The starting design was a 70-residue helical minibinder, modelled against an acetyltransferase from Gammaproteobacteria. Every structure and binding outcome here was predicted by computation, and none was measured.

Target sequence: MQLKVSSSIVLTPLSTSHALELFEAVELSRNNLSQYMPWEKSVIDRESAEDYIDKRLNSGEEGAEWFAINFKNKFGGVFAIKSINRNFSTCELGYWLSDNARGNRVIGQVLENAVPYLANKQNISVIEFHCLESNAASIRIVERVGAKFQSKIANILDVPHKEPSLCIYALEVQA

Starting binder: GSKEEIEAAKEEVAITKERWRIAMAEWYKALQQYSQGLISLKQYEAKLNKGIRVNEALNDAKAELARLEQ

Folding the sequences together gives this model.
């Protein structure tokens, strides 16, 4: 299902038809993505971009929904409900932006639409964001929408300049 | 539902929501402690299981209020 977030931002279900555009967005954005995204070095052509997409669409995680972010009619990144934990009524969100979409408050606007959907349609009480401790830009984004720091866990992500901690930020939502 | 029943259900939601917030904070702390090797799996699971029970109680309270407000 397509979601119109604003006049310039539209979410569409992620599919392998996005593979070429996703690869091109990754190529454009490697300097920023490689700092925090362990999967970046694995997306080197259209075929590996298809694998990126297939792996996520077939994650097996409960409640997972993956979206292409379209910014000004161009592929601008990915937004996802990565999983839902029904035992706690929580979910984990994830996202990344292509460099051409950065600096336009795209994620904040996407979250404004996603929060009511999760609260009302999925009965979610808490939205979690997992941010590397060093990723100040991501932390500012989630703090701006009201998420609060909850805990740190050991970072097992294989990223350049390994970070000691993965921070869990949580946003309480009302149904 | 009667006005009295609705007000009692609202109070129950408020009470269970406060218990839920406390249990969630305890669980996030336990998650961090367990990831650092500071508590046992059994100690972590105790907080996890408490969180699950409190979340169920909150959902039940919300459902009852919704039923009464129909």
């Amino acid at each position: 299902m397509q979601l119109k977030v604003s006049s310039s931002i539209v979410l569409t279900p992620l599919s392998t038809s996005h593979a070429l555009e996703l690869f091109e967005a990754v190529e454009l954005s490697r300097n920023n993505l490689s700092q925090y995204m362990p999967w970046e070095k694995s997306v080197i052509d259209r075929e590996s971009a298809e694998d990126y997409i297939d792996k996520r669409l077939n994650s097996g995680e409960e409640g997972a929904e993956w979206f292409a972010i379209n910014f000004k009619n161009k592929f601008g990144g990915v937004f996802a409900i990565k999983s839902i934990n029904r035992n706690f009524s929580t979910c984990e969100l994830g996202y990344w932006l292509s460099d051409n979409a950065r600096g336009n408050r795209v994620i904040g606007q996407v979250l404004e639409n996603a929060v009511p959907y999760l609260a009302n349609k999925q009965n979610i009480s808490v939205i979690e964001f997992h941010c590397l401790e060093s990723n100040a830009a991501s932390i500012r984004i989630v703090e701006r929408v009201g998420a609060k720091f909850q805990s740190k866990i050991a970072n097992i992500l294989d990223v350049p300049h390994k970070e000691p901690s993965l921070c869990i930020y949580a946003l309480e939502v009302q149904a | 539902g009667s006005k009295e029943e609705i007000e009692a259900a609202k109070e129950e939601v408020a009470i269970t929501k406060e218990r839920w917030r406390i249990a969630m904070a305890e669980w996030y702390k336990a998650l961090q402690q367990y990831s650092q090797g500071l508590i046992s799996l059994k100690q972590y699971e105790a907080k996890l299981n408490k969180g699950i029970r409190v979340n169920e109680a909150l959902n039940d309270a919300k459902a009852e209020l919704a039923r009464l407000e129909q």

The binder sat with two helices against a patch of target strands and loops. On helix 1, K17 and R21 formed salt bridges with target E172, W20 lay against target S125, V126 and E172, and M24 and W27 touched target F88. Further along, Y28 hydrogen-bonded to target E128, Q32 to the backbone of target K152, and L31 and S35 rested on target I153. On helix 2, L48, I52 and N55 gathered around target F88, while N55 and N59 hydrogen-bonded to target S89.

Each design below was made from, and compared with, the best one up to that point, which I call the parent sequence.

## Design 1: K17R/Q32E/L48K

With K17R/Q32E/L48K, predicted binding suffered. The original residues had met the target at separate places: K17 at E172, Q32 at S151 and K152, and L48 at F88. The variant could not be placed reliably, so there were no new contacts to inspect and no way to blame a single edit. The starting design remained the parent sequence.

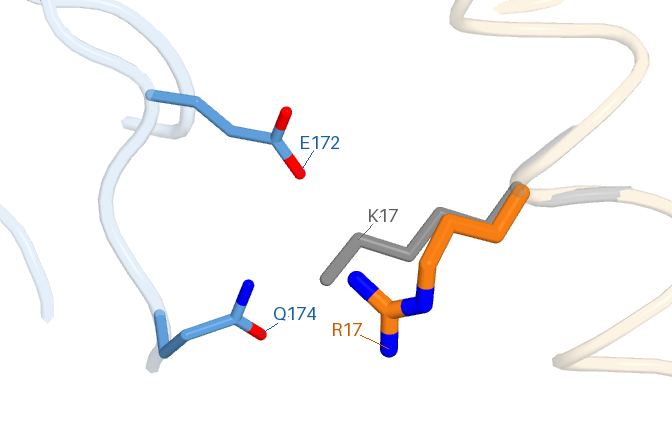
K17R, overlaid on the earlier pose, with the old side chain in gray, the new one in orange, and target E172 and Q174 in blue. These views use one predicted model apiece and draw its polar contacts as dashes; the text goes by what most predictions agree on, which may be fewer bonds.

## Design 2: N55Q

N55Q was tried, and binding to the target dropped, per the model. On helix 2, N55 had hydrogen-bonded to target S89 and the backbone of N87 while leaning on F88. Glutamine offered the same amide one methylene further out, yet no dependable pose emerged. The shorter reach of asparagine probably suited this loop better, and N55 stayed.

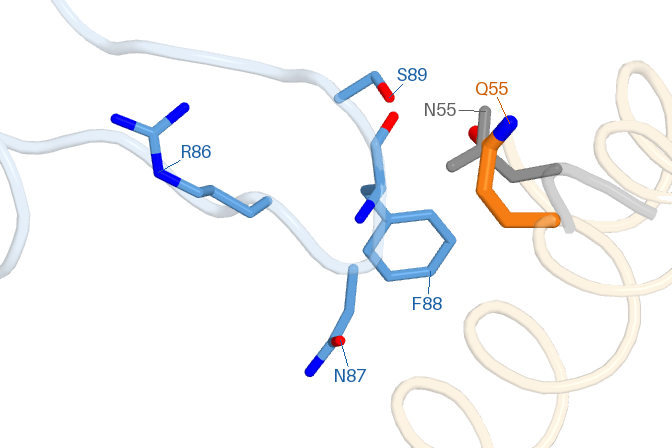
N55Q beside target R86, N87, F88 and S89.

## Design 3: W20F

Once W20F was introduced, the binder was predicted to be neither tighter nor weaker. The smaller ring still lay against target S125 and V126 but no longer reached E172. The binder also lost the K17 salt bridge to target E172 and the N59 hydrogen bond to target S89, which suggested that neither was essential. The edit was not carried forward.

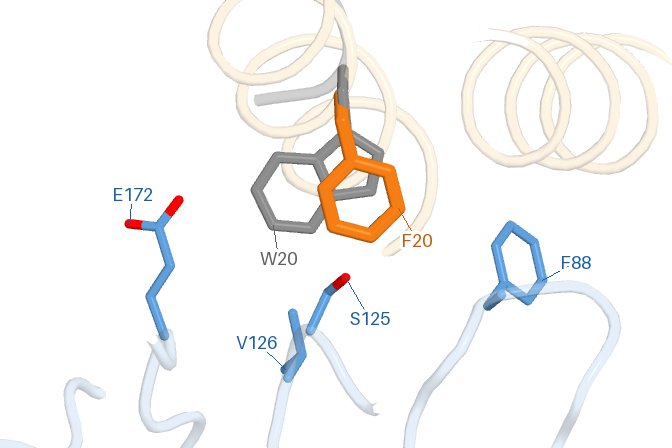
W20F with target F88, S125, V126 and E172.

## Design 4: W27V

What W27V did, basically, was leave predicted binding as it was. The tryptophan on helix 1 had rested against target F88, whereas valine only grazed it. A large ring was apparently optional here, perhaps because other binder side chains also surrounded F88. The parent sequence was unchanged.

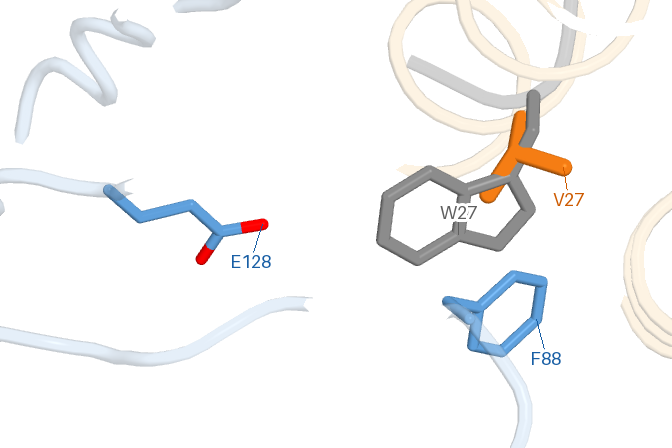
W27V near target F88 and E128.

## Design 5: L48E

L48E, applied to the starting design, yielded a far looser binder in the prediction. Leucine on helix 2 had given target F88 a nonpolar neighbour, and the glutamate variant had no trustworthy placement. A charge beside that ring may have been hard to accommodate in this particular sequence, though no contacts were available to show why. The edit was set aside.

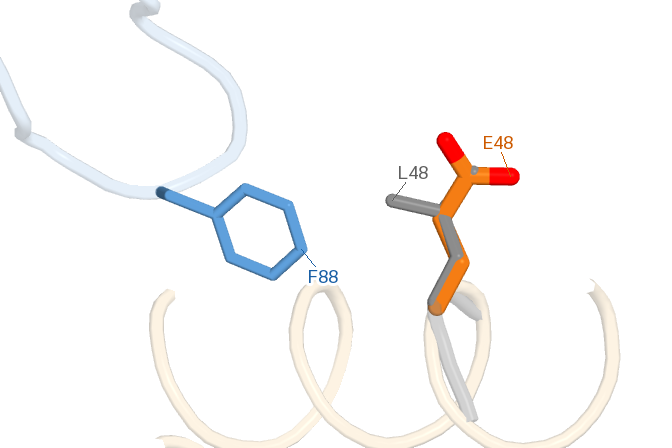
L48E, overlaid on the earlier pose, next to target F88.

## Design 6: R21N

As for R21N, modelled binding suffered. R21 had reached from helix 1 to form a salt bridge with target E172, and the variant's position on the target was uncertain. Asparagine, being short and neutral, could not have supplied the same charge pair, which was the likely cost. R21 was retained.

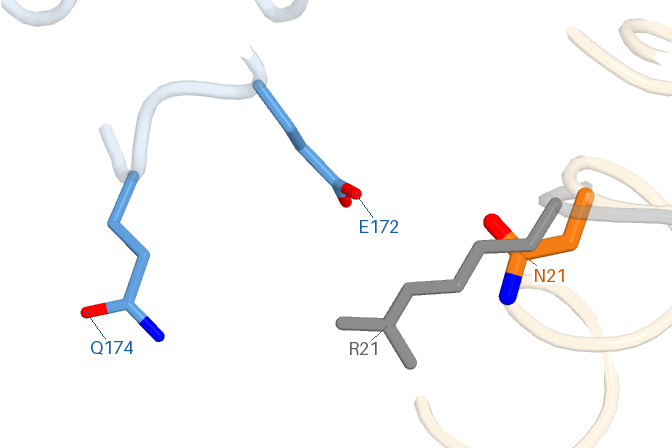
R21N with target E172 and Q174.

## Design 7: S35K/L48F/N59Q

Next came S35K/L48F/N59Q, and computed binding dropped steeply. In the parent sequence, S35 had touched target I153, L48 had touched target F88, and N59 had hydrogen-bonded to target S89. Every replacement was larger, so crowding was plausible, but without a credible complex that remained a guess. None of the edits was kept.

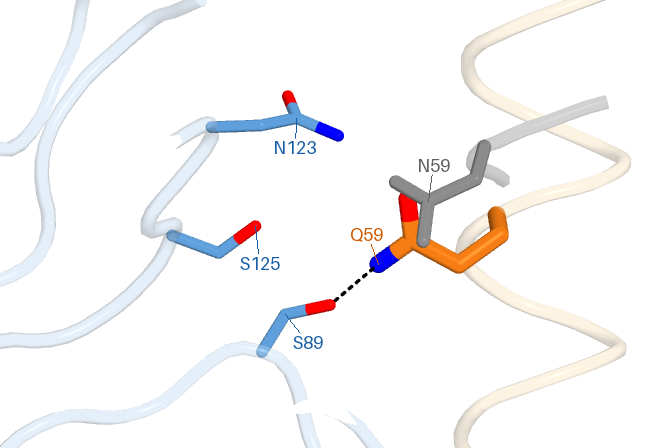
N59Q near target S89, N123 and S125.

## Design 8: K17R/W20Y/W27Y

Once K17R/W20Y/W27Y was introduced, the design became a much tighter predicted binder. Y20 kept the packing against target S125 and V126, gave up E172, and added a hydrogen bond to the backbone of target F88. Y27 lay against F88 as the tryptophan had. R17 lost the salt bridge to target E172 and only brushed V173 and Q174. Elsewhere, binder Y28 gained packing and a backbone hydrogen bond with target S151.

The Y20 hydroxyl was an appealing explanation, since it could tie the ring to the target loop and phenylalanine had brought no gain there. Still, the edits arrived together, so none could take sole credit. This design became the parent sequence.

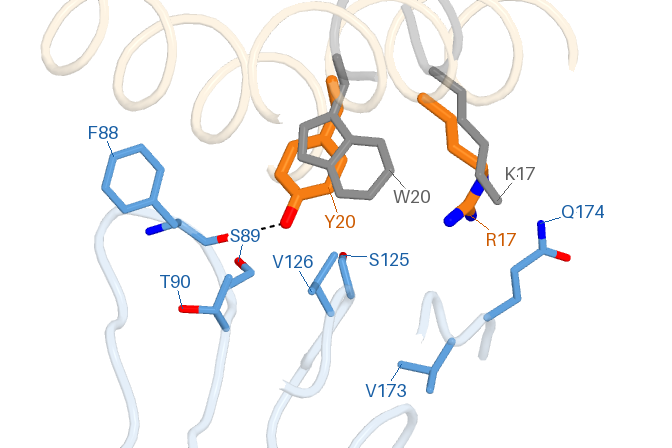
W20Y and K17R with target residues including F88, S125, V126, V173 and Q174.

## Design 9: R21E/Y28D/S35P

What R21E/Y28D/S35P did was sharply reduce expected binding. No reliable pose came out, and each edit had a possible fault. R21E put a negative charge opposite target E172, its former salt-bridge partner. Y28D replaced the ring lying on target E128, Q150 and S151 with a short acid. S35P put a helix-disrupting proline where serine had touched target I153 and hydrogen-bonded to the A154 backbone. Their effects could not be separated, and all were dropped.

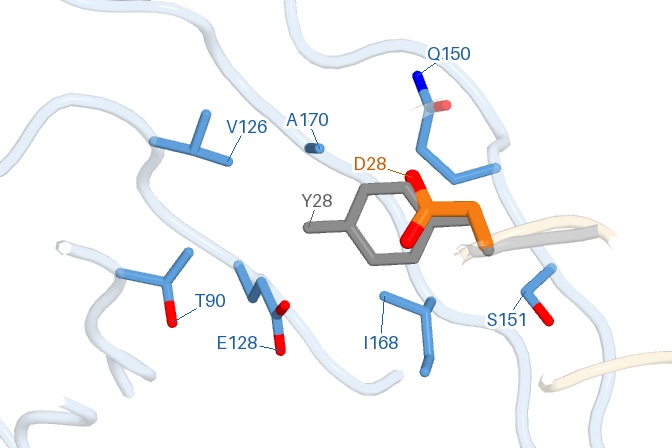
Y28D, overlaid on the earlier pose, among target residues including E128, Q150 and S151.

## Design 10: Y28Q

Y28Q, applied alone, yielded a far looser binder in the model. Tyrosine had spanned neighbouring target strands, hydrogen-bonding to E128 while lying against Q150 and S151. Glutamine could also form hydrogen bonds, but the variant found no convincing position. Polarity without the broad, rigid ring was apparently insufficient, so Y28 stayed.

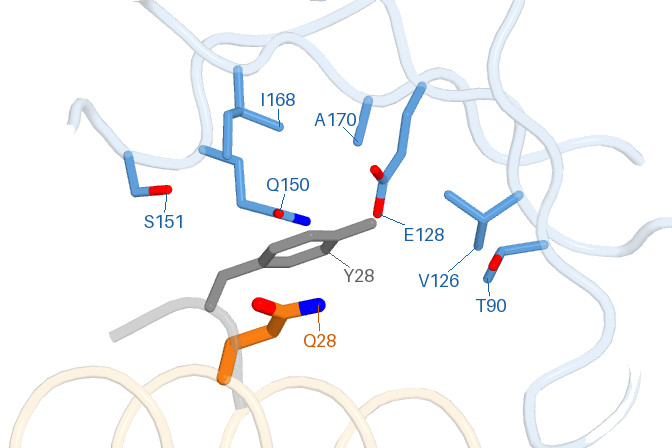
Y28Q with target residues including E128, Q150, S151 and I168.

## Design 11: Y20Q/Q32N/N55V

In the case of Y20Q/Q32N/N55V, predicted binding suffered badly. All the original residues had hydrogen-bonded to the target backbone: Y20 at F88, Q32 at K152, and N55 at R86 and N87. The shorter side chains at 20 and 32 may have fallen out of reach, and valine had no polar side chain to offer. The pose was too uncertain to check this, and the parent sequence stood.

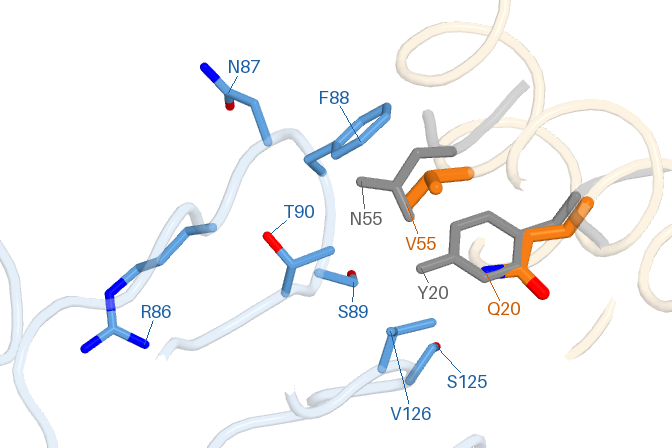
N55V and Y20Q with target R86 through T90, S125 and V126.

## Design 12: Q36M/G51W/I52L

Q36M/G51W/I52L was tried, and binding fell a long way, per the model. Q36 had only skimmed target A154, G51 had been just in reach of target F88, and I52 had sat against target N87 and F88. Tryptophan in place of glycine might have taken space that F88 needed, but the variant could not be placed with confidence and the other edits could have contributed. None was carried forward.

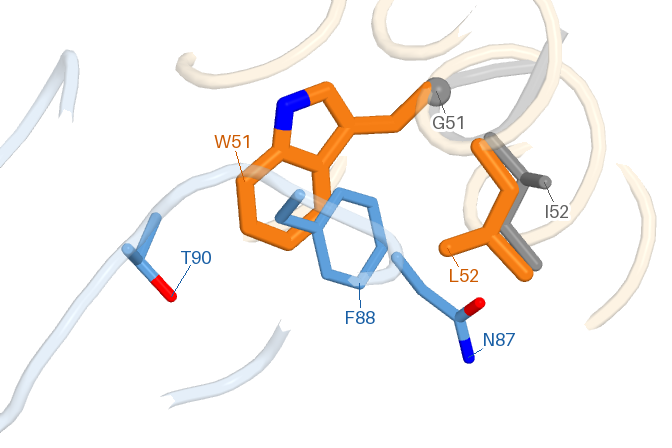
I52L and G51W, overlaid on the earlier pose, near target N87, F88 and T90.

## Design 13: N59D

Once N59D was introduced, the binder became much weaker by prediction. In this parent sequence, N59 on helix 2 hydrogen-bonded to target N123, and aspartate kept that bond, so the contacts did not explain the loss. One possibility was the cost of partly shielding a charge from water. N59 was kept.

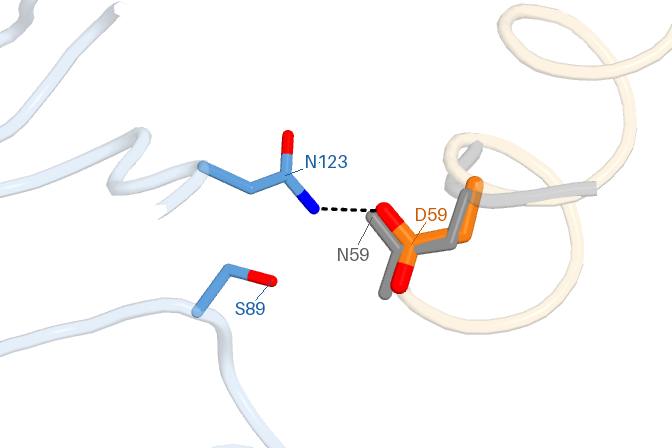
N59D with target S89 and N123.

## Design 14: L48E

What L48E did on this parent sequence was boost predicted binding. Glutamate lay against target F88 as leucine had, presumably through its methylenes, with the carboxylate free to face water. Binder Y28 lost its packing with target S151 and binder N55 its packing with target N87, so the contacts gave no clear reason for the gain.

The same edit had been strongly unfavourable in design 5, before K17R/W20Y/W27Y was present, so its effect depended on the rest of the binder. This design became the parent sequence.

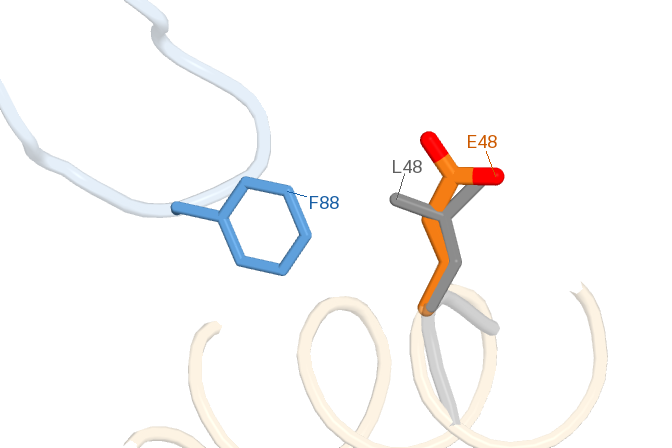
L48E beside target F88.

## Design 15: Y28L

Y28L, applied to the new parent sequence, yielded a far looser modelled binder. Leucine still touched target Q150 but lost all contact with E128 and the backbone hydrogen bond with S151. Further along helix 1, L31 came off target I153 and Q32 let go of target K152. Tyrosine therefore seemed to seat this whole stretch of helix, which nonpolar bulk alone did not. The edit was discarded.

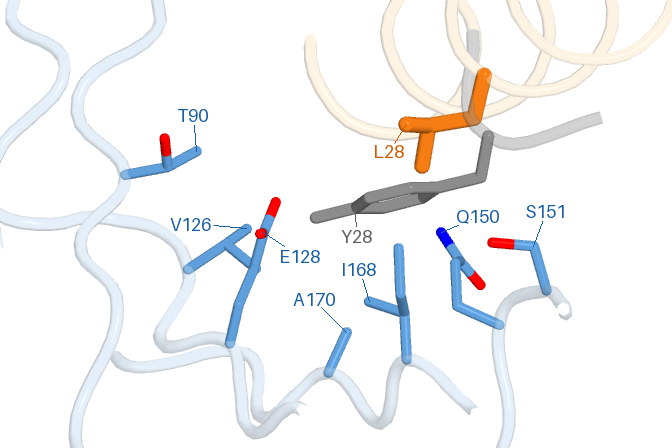
Y28L among target residues including E128, Q150 and S151.

## Design 16: Y20F/L31R/Q32E

With Y20F/L31R/Q32E, computed binding suffered heavily. F20 stayed against target S125 and V126 but lacked the hydroxyl for bonding to the F88 backbone. R31 traded packing on target I153 for a salt bridge with target E128. E32 touched target S151 and K152 without the hydrogen bond to the K152 backbone, and binder Y28 lost its backbone bond with target S151. The new salt bridge evidently did not offset the other changes, and the parent sequence stayed.

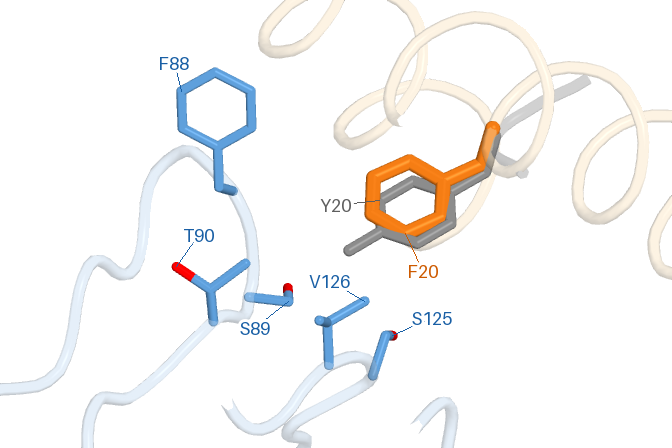
Y20F with target F88, S89, T90, S125 and V126.

## Design 17: Q32E

Q32E was tried alone, and binding held steady, per the model. Glutamate kept the packing and backbone hydrogen bond at target K152 and also touched S151. Binder N55 regained its packing with target N87, while binder Y28 lost its backbone bond with target S151. This tolerance suggested that the loss in design 16 came from Y20F, L31R or the combination, rather than from Q32E by itself. The edit was not adopted.

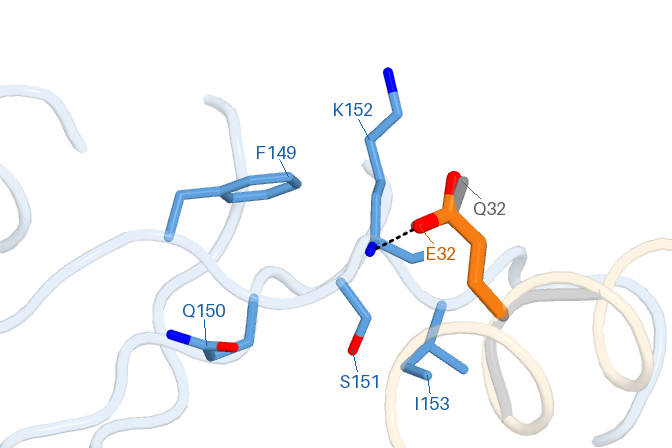
Q32E alongside target F149 through I153.

## Design 18: R17V/Y28N/Q32F

Once R17V/Y28N/Q32F was introduced, the binder was expected to be far weaker. V17 touched target Q174, which arginine had only brushed. N28 hydrogen-bonded to target Q150 but no longer reached E128, and F32 merely grazed target K152, without the backbone bond. Binder L31 and S35 both left target I153. The pattern resembled Y28L, making the lost tyrosine a reasonable suspect, though this design did not isolate it. The edits were not kept.

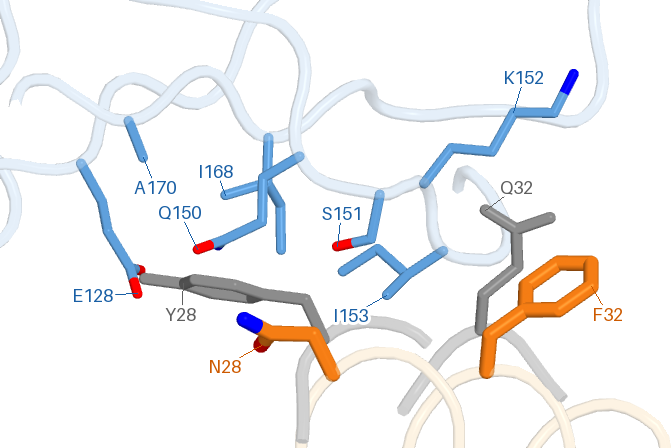
Y28N and Q32F with target residues including E128, Q150, S151, K152 and I153.

## The overall best and what the target favoured

The best was design 14, carrying K17R/W20Y/W27Y/L48E. It was predicted to bind far better than the starting design, with a confidently modelled interface.

Final binder: GSKEEIEAAKEEVAITRERYRIAMAEYYKALQQYSQGLISLKQYEAKENKGIRVNEALNDAKAELARLEQ

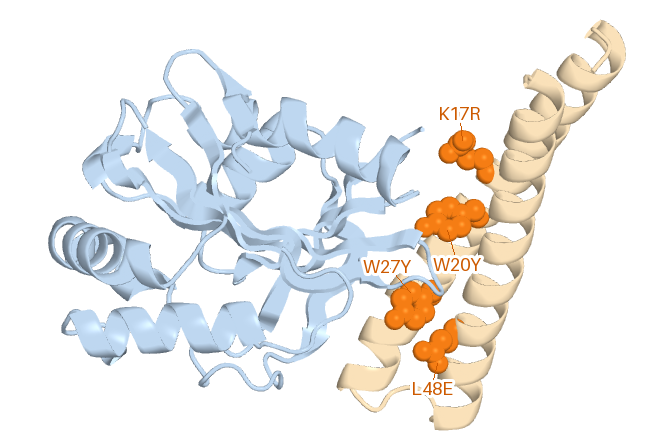
The whole final complex, with the target in pale blue, the binder in pale orange, and side chains that differ from the start as orange spheres.

Along the target strands, the predictions most clearly favoured tyrosine at binder position 28, packed against target Q150 and hydrogen-bonded to E128. Neither leucine nor glutamine could stand in for it. They also favoured a long, positive side chain at 21, opposite target E172. Position 32 accepted glutamine or glutamate for bonding to the target K152 backbone, and the best design kept L31 and S35 against target I153.

Around target F88, the favoured arrangement had binder M24, Y27, E48 and I52 packed against that residue, with Y20 hydrogen-bonded to its backbone. Asparagine was preferred over glutamine at 55 and over aspartate at 59. In the final model both asparagines bonded to target S89, with binder N59 also reaching target N123 and binder K62 reaching target S125. Position 27 tolerated valine in the starting design, and glutamate at 48 helped only after the helix 1 edits.

The changes to avoid, by these predictions, were replacing Y28, removing the charge at 21, lengthening N55 and making position 59 acidic. Combinations that added bulk around target F88 or removed hydrogen-bonding partners for the target backbone also fared poorly, although no single edit in them could be blamed.